Client: A tryptophan in a target loop stands out at this site, with a phenylalanine and an aspartate nearby. The target is a Sigma-70-like protein from Nocardia: MIYESNRSITSSITFEWADCLPGREEPAWELSWRPEPLLTREQARAAMELTEWCSGGAEPGKRAEEIAAELGTTVQHVMAVLHQRMLERGRP

The binder is a nanobody, numbered sequentially along its chain, and starts as: QVQLVESGGGLVQAGGSLRLSCAASRRISSPHIMAWFRQAPGKEREFVAKIRWDDGSTTYGDSVKGRFTISRDNAEYLVYLQMDSLKPEDTAVYYCAAMRGGLPGIEAYEYEYWGQGTQVTVSS

Predicted structure:
Amino acid sequence: MIYESNRSITSSITFEWADCLPGREEPAWELSWRPEPLLTREQARAAMELTEWCSGGAEPGKRAEEIAAELGTTVQHVMAVLHQRMLERGRP
Amino acid sequence: QVQLVESGGGLVQAGGSLRLSCAASRRISSPHIMAWFRQAPGKEREFVAKIRWDDGSTTYGDSVKGRFTISRDNAEYLVYLQMDSLKPEDTAVYYCAAMRGGLPGIEAYEYEYWGQGTQVTVSS
Repeated sequence: MIYESNRSITSSITFEWADCLPGREEPAWELSWRPEPLLTREQARAAMELTEWCSGGAEPGKRAEEIAAELGTTVQHVMAVLHQRMLERGRP
Repeated sequence: QVQLVESGGGLVQAGGSLRLSCAASRRISSPHIMAWFRQAPGKEREFVAKIRWDDGSTTYGDSVKGRFTISRDNAEYLVYLQMDSLKPEDTAVYYCAAMRGGLPGIEAYEYEYWGQGTQVTVSS
């Protein structure tokens, strides 16, 4: 499930997030796994939906592929990036 | 970028007390959780305590309930761990950690920001 506030978008199933940088006109949203380019709120919300699909092990559908293409990437690449970030997390 | 710095570790006799502090270099977006983890030699990293920054709610690991208290300063980005009734098995490197909300905040992989750790040694 996605949780959205005025300044952040977070998830109940992944540690990845999107955050609105203060003092900027849109695009102003940063993704935790890809800080640039900045996104509009709508793009950041869509990117977080993609992030959840790629983190949850469910097969991504046509919408996930469309979002990935709009971000200039692929579902397969996003899954690989998120998997690597999971492996690297939790170390002091 | 957030940088976390722990302080207050040291050597203490069993039954004694210590207070650890953690300072963050900048405000973490709301919602956020800050926590303490610890790691003894040869063991896996263990959850100690967490506090949600926005509402102040706290959660403790079973091994420290009733002895340890996590708290924060009214000034944002300062977190404390009051450790009372210390035992030799509390000996470990203690790490401060921070994350965005959403996940429960009890597993180490959920935390993005970590300090370098402070040593606590409890002698018998």

How do they meet?

Consultant: The binder's CDR3 loop lies against the target's Phe15, Trp17, Asp19 and Arg89, while its framework touches the target's Pro92. Every structure here, like every gain, loss or tie, is a computed estimate rather than a measurement.

Client: The first trial puts tyrosine in place of the binder's Arg100, a CDR3 residue that rests on the target's Trp17 and forms a salt bridge with Asp19. Does that weaken predicted binding?

Consultant: Yes, it does. No reliable pose emerges, possibly because the charge pairing is lost.

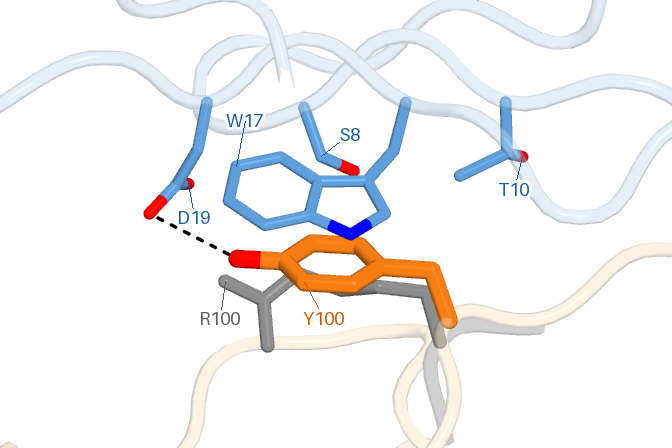
Tyrosine (orange) in place of Arg100 (gray), with the target's Thr10, Trp17 and Asp19 in blue. In every panel, a dashed line is a polar contact in that particular model; the text goes by what most predictions agree on, which may be fewer bonds.

Client: Could alanine in place of Ser30, a CDR1 residue with no steady target contact, boost binding?

Consultant: No, predicted binding drops. The binder's placement becomes uncertain, and the contacts don't explain why.

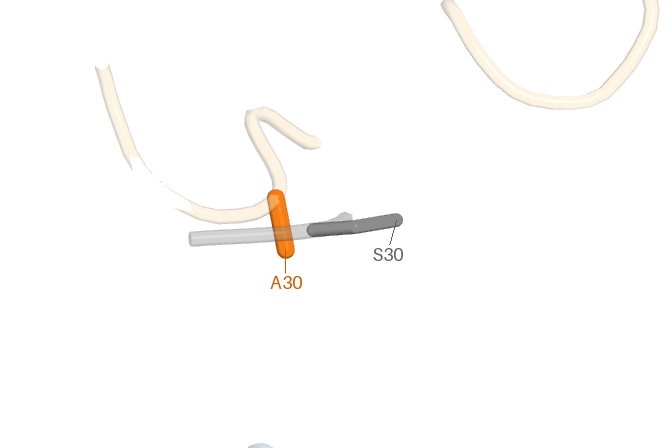
Alanine in place of Ser30, with no target residue close enough to draw.

Client: CDR3's Tyr111 makes a backbone hydrogen bond with the target's Arg89. In what direction, if any, would phenylalanine in its place move binding?

Consultant: Downward, in the prediction, with no dependable pose. The hydroxyl may matter, though a backbone bond doesn't show how.

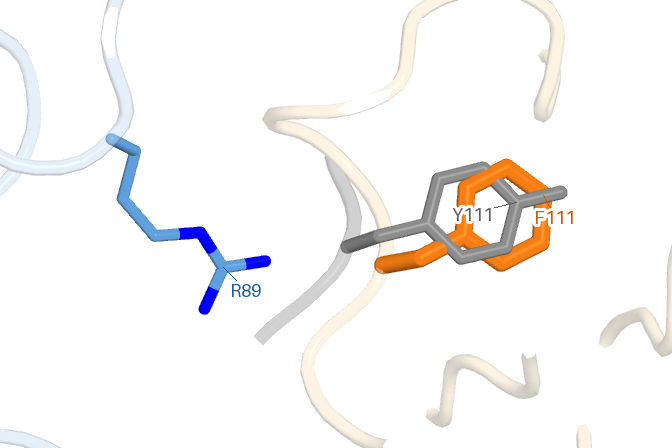
Phenylalanine in place of Tyr111, with the target's Arg89.

Client: CDR1's Ser29 grazes the target's Asp19, and CDR3's Gly101 grazes its Thr10. True or false: histidine in place of Ser29 plus asparagine in place of Gly101 would raise predicted affinity.

Consultant: False; it stays about level, so the start remains the running best. His29 hydrogen-bonds to the target's Arg7 and Asn101 meets its Phe15, but contacts with its Trp17 are lost, perhaps cancelling the gains.

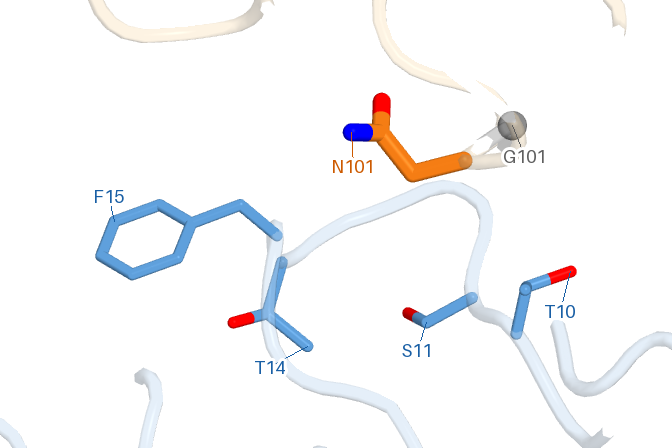
Asparagine in place of Gly101, with the target's Thr10 and Phe15.

Client: CDR3's Gly102 brushes the target's Tyr3 and Thr10 through Ser12. With alanine in its place, does the binder attach better?

Consultant: No, it is predicted to attach less well, with no clear pose. The loop may need glycine's small size or flexibility.

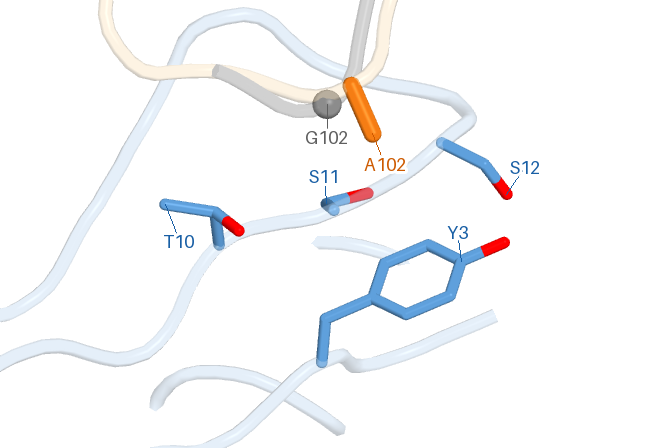
Alanine in place of Gly102, with the target's Tyr3, Thr10, Ser11 and Ser12.

Client: Does tyrosine in place of the binder's Gly101, which only grazes the target's Thr10, weaken binding?

Consultant: No, predicted binding strengthens greatly, making this the running best. Tyr101 lies against the target's Tyr3 and makes a backbone hydrogen bond with Thr10, while the binder's Leu103 bonds backbone to backbone with the target's Ser11. The ring probably helps seat CDR3 along that strand.

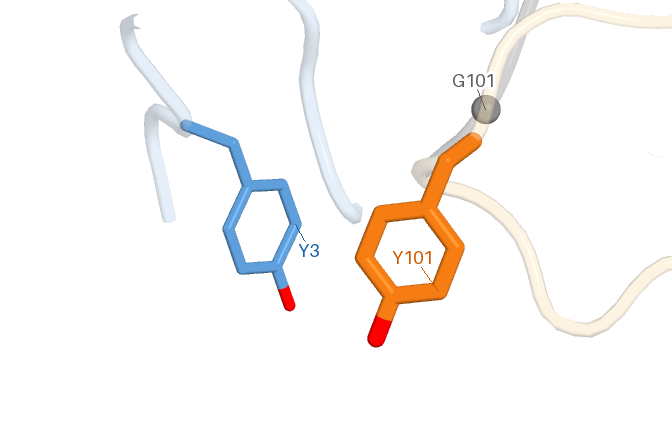
Tyrosine in place of Gly101, with the target's Tyr3.

Client: The binder's Arg100 now touches the target's Thr10, Trp17 and Asp19, while Gly102 skims the target's Tyr3, Ser11 and Ser12. Could isoleucine in place of Arg100 with phenylalanine in place of Gly102 boost binding?

Consultant: No, modelled binding falls sharply, without a trustworthy pose. The lost salt bridge, crowding at 102, or both could be responsible.

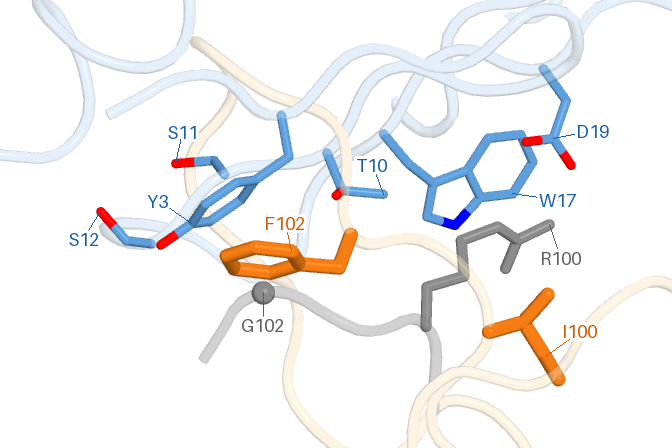
Isoleucine at 100 and phenylalanine at 102, laid onto the earlier pose, with the target's Tyr3, Trp17 and Asp19.

Client: Which way, if any, does binding move with serine in place of CDR1's Pro31, which has no steady contact, and histidine in place of that same Gly102?

Consultant: Far downward, by the prediction, and the pose is unresolved. That fits a need for glycine at 102, though neither mutation is isolated.

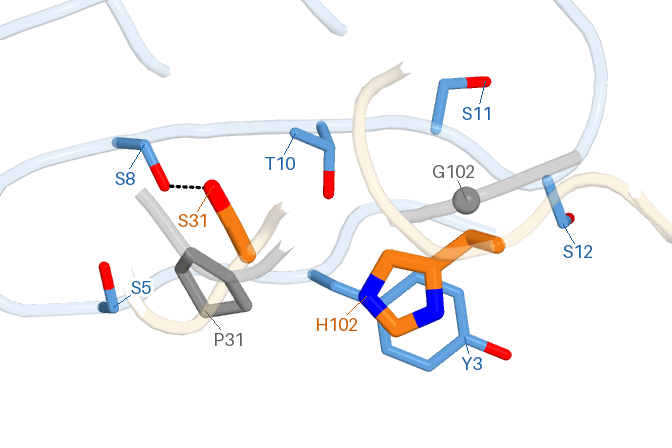
Serine at 31 and histidine at 102, with the target's Tyr3, Ser5 and Ser11.

Client: True or false: histidine in place of the binder's Arg100, which contacts the target's Thr10, Trp17 and Asp19, would boost affinity.

Consultant: False; computed affinity drops steeply. No convincing pose appears, perhaps because a shorter, mostly neutral side chain gives up the salt bridge.

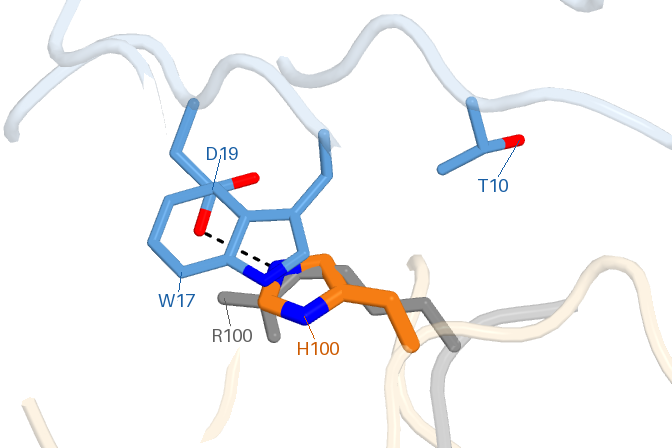
Histidine in place of Arg100, with the target's Thr10, Trp17 and Asp19.

Client: Take histidine in place of Arg100 together with arginine in place of the binder's Ser29, which brushes the target's Arg7 and Asp19. Does that attach better than the running best?

Consultant: Yes, it is predicted to, and both mutations carry forward. His100 nestles against the target's Thr10, Trp17 and Asp19, hydrogen-bonding to the aspartate. Since histidine alone loses, Arg29 makes the difference. It lies against the target's like-charged Arg7, which hardly explains a gain; restoring the binder's net charge might contribute.

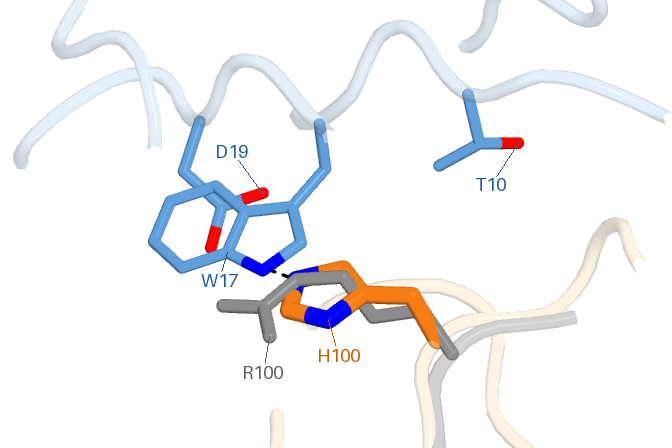
Histidine in place of Arg100, beside the target's Thr10, Trp17 and Asp19.

Client: CDR3's Glu112 touches and hydrogen-bonds to the target's Trp17. Does methionine in its place weaken binding?

Consultant: Yes, severely in the prediction, leaving no settled pose. Methionine is probably a poor substitute for a carboxylate that can accept a bond from the indole NH.

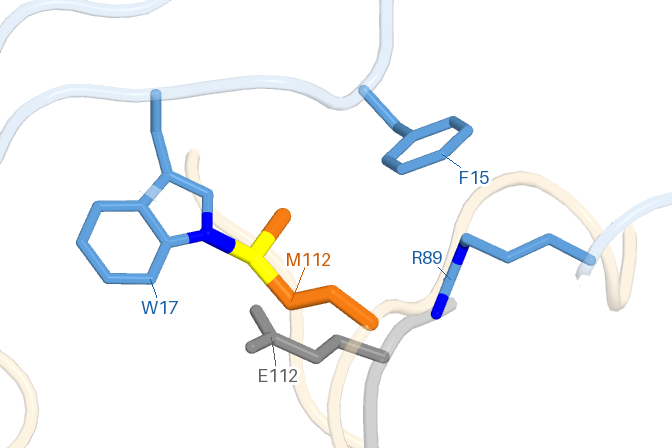
Methionine in place of Glu112, with the target's Phe15, Trp17 and Arg89.

Client: The binder's Arg29 meets the target's Arg7, and His100 sits among the target's Thr10, Trp17 and Asp19. Could tyrosine in place of Arg29 and tryptophan in place of His100 boost binding?

Consultant: No, expected binding is much weaker, and the binder cannot be placed reliably. Tryptophan may be too bulky, or Arg29 may be missed.

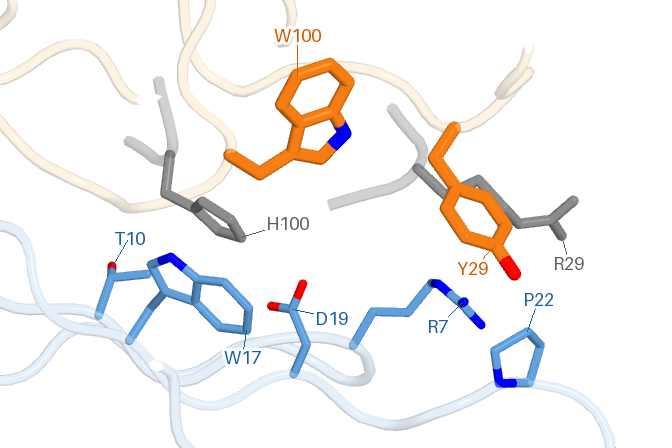
Tyrosine at 29 and tryptophan at 100, laid onto the earlier pose, with the target's Arg7, Trp17 and Asp19.

Client: In CDR3, Leu103 covers the target's Ile13, Thr14 and Phe15, and Tyr109 contacts the target's Phe15 and Arg89. Where does binding go with phenylalanine in place of Leu103 and tryptophan in place of Tyr109?

Consultant: Steeply downward, as computed, with no credible pose. Both side chains grow, so either might crowd the target's Phe15.

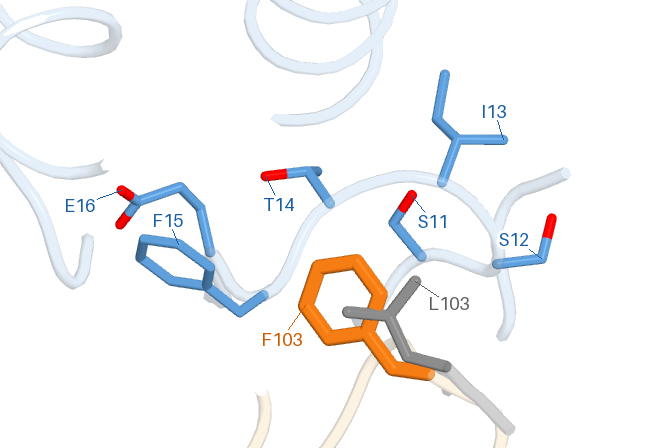
Phenylalanine in place of Leu103, laid onto the earlier pose, with the target's Ile13, Thr14 and Phe15.

Client: The binder's Pro31 now rests on the target's Ser5. True or false: tyrosine in its place would boost affinity.

Consultant: True, predicted affinity rises, and this becomes the running best. Tyr31 reaches the target's Arg7, Ser8 and Asp19, hydrogen-bonding to the aspartate. A long ring tipped with a donor probably suits this polar patch. The binder's Arg29 also loses its close like-charge approach to the target's Arg7.

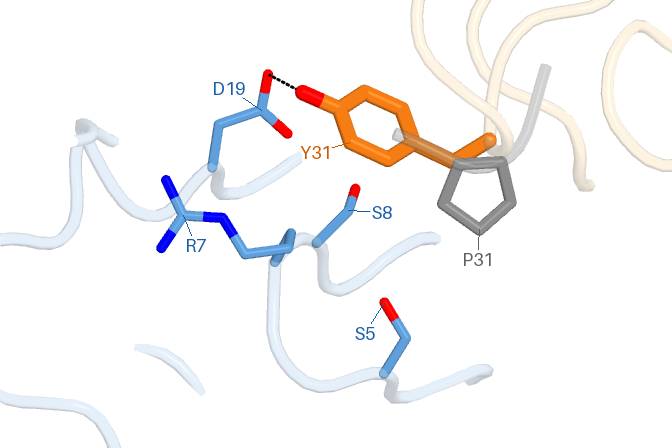
Tyrosine in place of Pro31, with the target's Ser5, Arg7, Ser8 and Asp19.

Client: With leucine in place of the binder's Tyr109, which leans on the target's Phe15 and Arg89, is attachment better?

Consultant: No, it is predicted to be far poorer. Leu109 keeps a backbone hydrogen bond to Arg89 but loses the packing against both residues, suggesting that the broad ring matters.

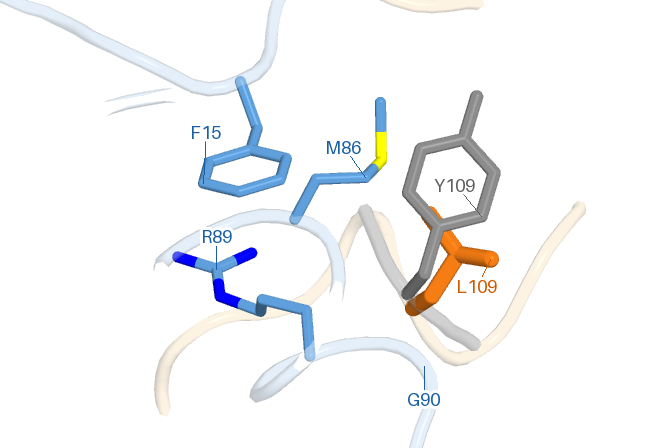
Leucine in place of Tyr109, with the target's Phe15, Met86 and Arg89.

Client: The binder's His100 now hydrogen-bonds to both Trp17 and Asp19 of the target. Does asparagine in its place weaken binding?

Consultant: Yes, the predicted loss is large, and no firm pose remains. An amide can donate and accept bonds too, but may lack the ring's reach and packing surface.

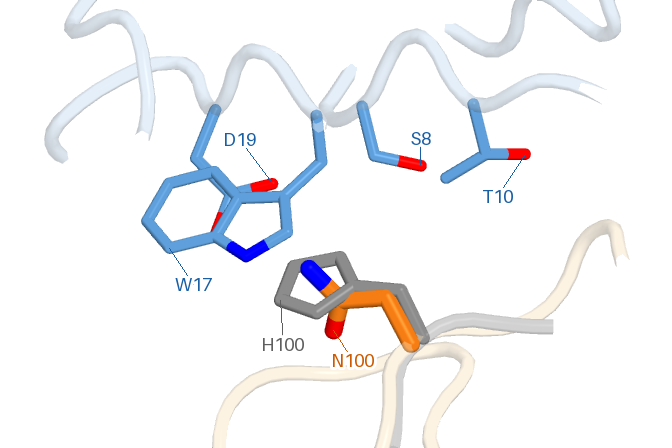
Asparagine in place of His100, with the target's Thr10, Trp17 and Asp19.

Client: The binder's Tyr109 lies on the target's Phe15 and Arg89, and its Tyr111 just grazes that arginine. Could asparagine in place of Tyr109 plus tryptophan in place of Tyr111 boost binding?

Consultant: No, modelled binding is far weaker and the pose uncertain. Losing the ring at 109 is a plausible cause, but Trp111 may contribute.

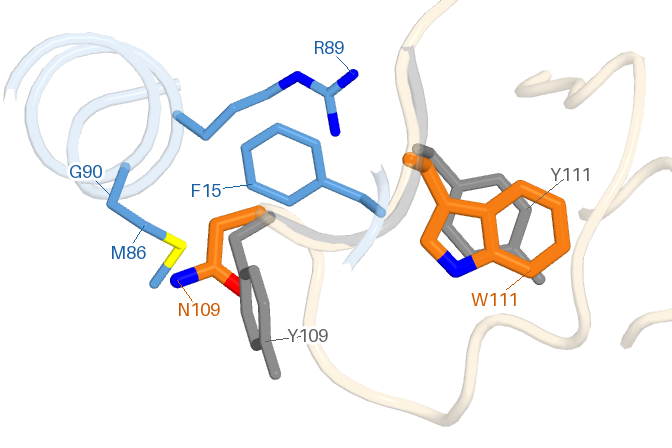
Asparagine at 109 and tryptophan at 111, laid onto the earlier pose, with the target's Phe15 and Arg89.

Client: The binder's Tyr101 and Leu103 make backbone bonds with the target's Thr10 and Ser11. In what direction would proline in place of Tyr101 and phenylalanine in place of Leu103 move binding?

Consultant: Far downward, in the prediction. Pro101 touches the target's Thr10 and Phe103 spans its Ser12 through Phe15, but both backbone bonds and the contact with its Tyr3 vanish. Proline lacks a backbone NH and may disrupt the pairing, though either mutation could be responsible.

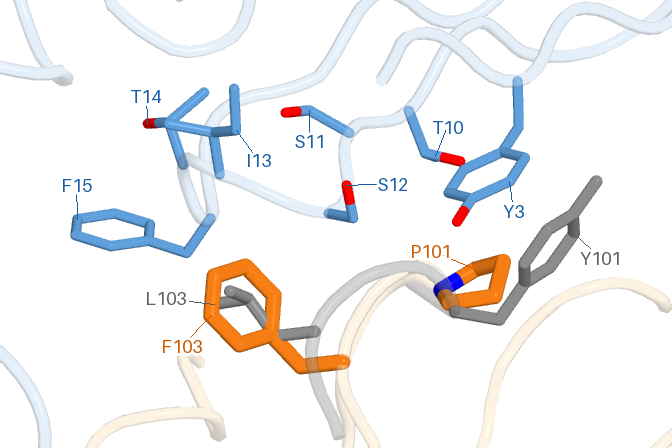
Proline at 101 and phenylalanine at 103, with the target's Tyr3 and Thr10 through Phe15.

Client: The binder's His100 bonds to the target's Trp17 and Asp19, and its Glu112 to that same tryptophan. True or false: aspartate in place of His100 with serine in place of Glu112 would boost affinity.

Consultant: False; computed affinity falls a long way, with no reliable pose. Aspartate may repel the target's Asp19, and serine may be too short to reach its Trp17.

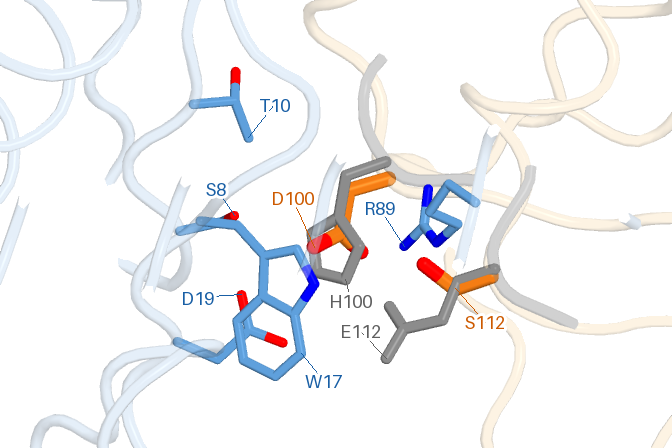
Aspartate at 100 and serine at 112, laid onto the earlier pose, with the target's Trp17, Asp19 and Arg89.

Client: Which design is best overall?

Consultant: The one with arginine in place of Ser29, tyrosine in place of Pro31, histidine in place of Arg100 and tyrosine in place of Gly101. It is predicted to bind far better than the start, with a confidently modelled interface. Its sequence is: QVQLVESGGGLVQAGGSLRLSCAASRRIRSYHIMAWFRQAPGKEREFVAKIRWDDGSTTYGDSVKGRFTISRDNAEYLVYLQMDSLKPEDTAVYYCAAMHYGLPGIEAYEYEYWGQGTQVTVSS

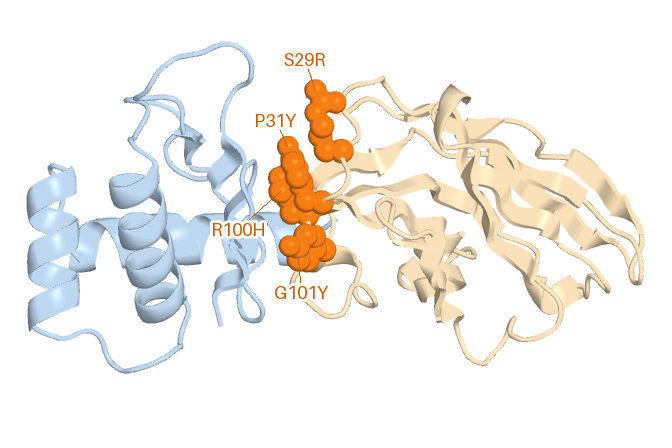
The final complex, with the target pale blue, the binder pale orange and the changed side chains as orange spheres.

Client: What does this target want from a binder?

Consultant: The predictions favor a CDR3 whose backbone bonds to the target's Thr10 and Ser11, with Tyr101 against the target's Tyr3 and Leu103 over its Ile13 through Phe15. They also favor a tyrosine ring at 109 against the target's Phe15 and Arg89.

The target's Trp17 and Asp19 appear to want hydrogen-bond partners: glutamate at binder position 112 for the tryptophan, tyrosine at 31 for the aspartate, and histidine at 100 for both. That histidine is favored only alongside Arg29.

The predictions argue against replacing the binder's Gly102, removing the ring at 109 or the carboxylate at 112, and breaking the backbone pairing. Even mild changes at its Ser30 and Tyr111 fare worse, so sparse contacts do not mean that a position is free to vary.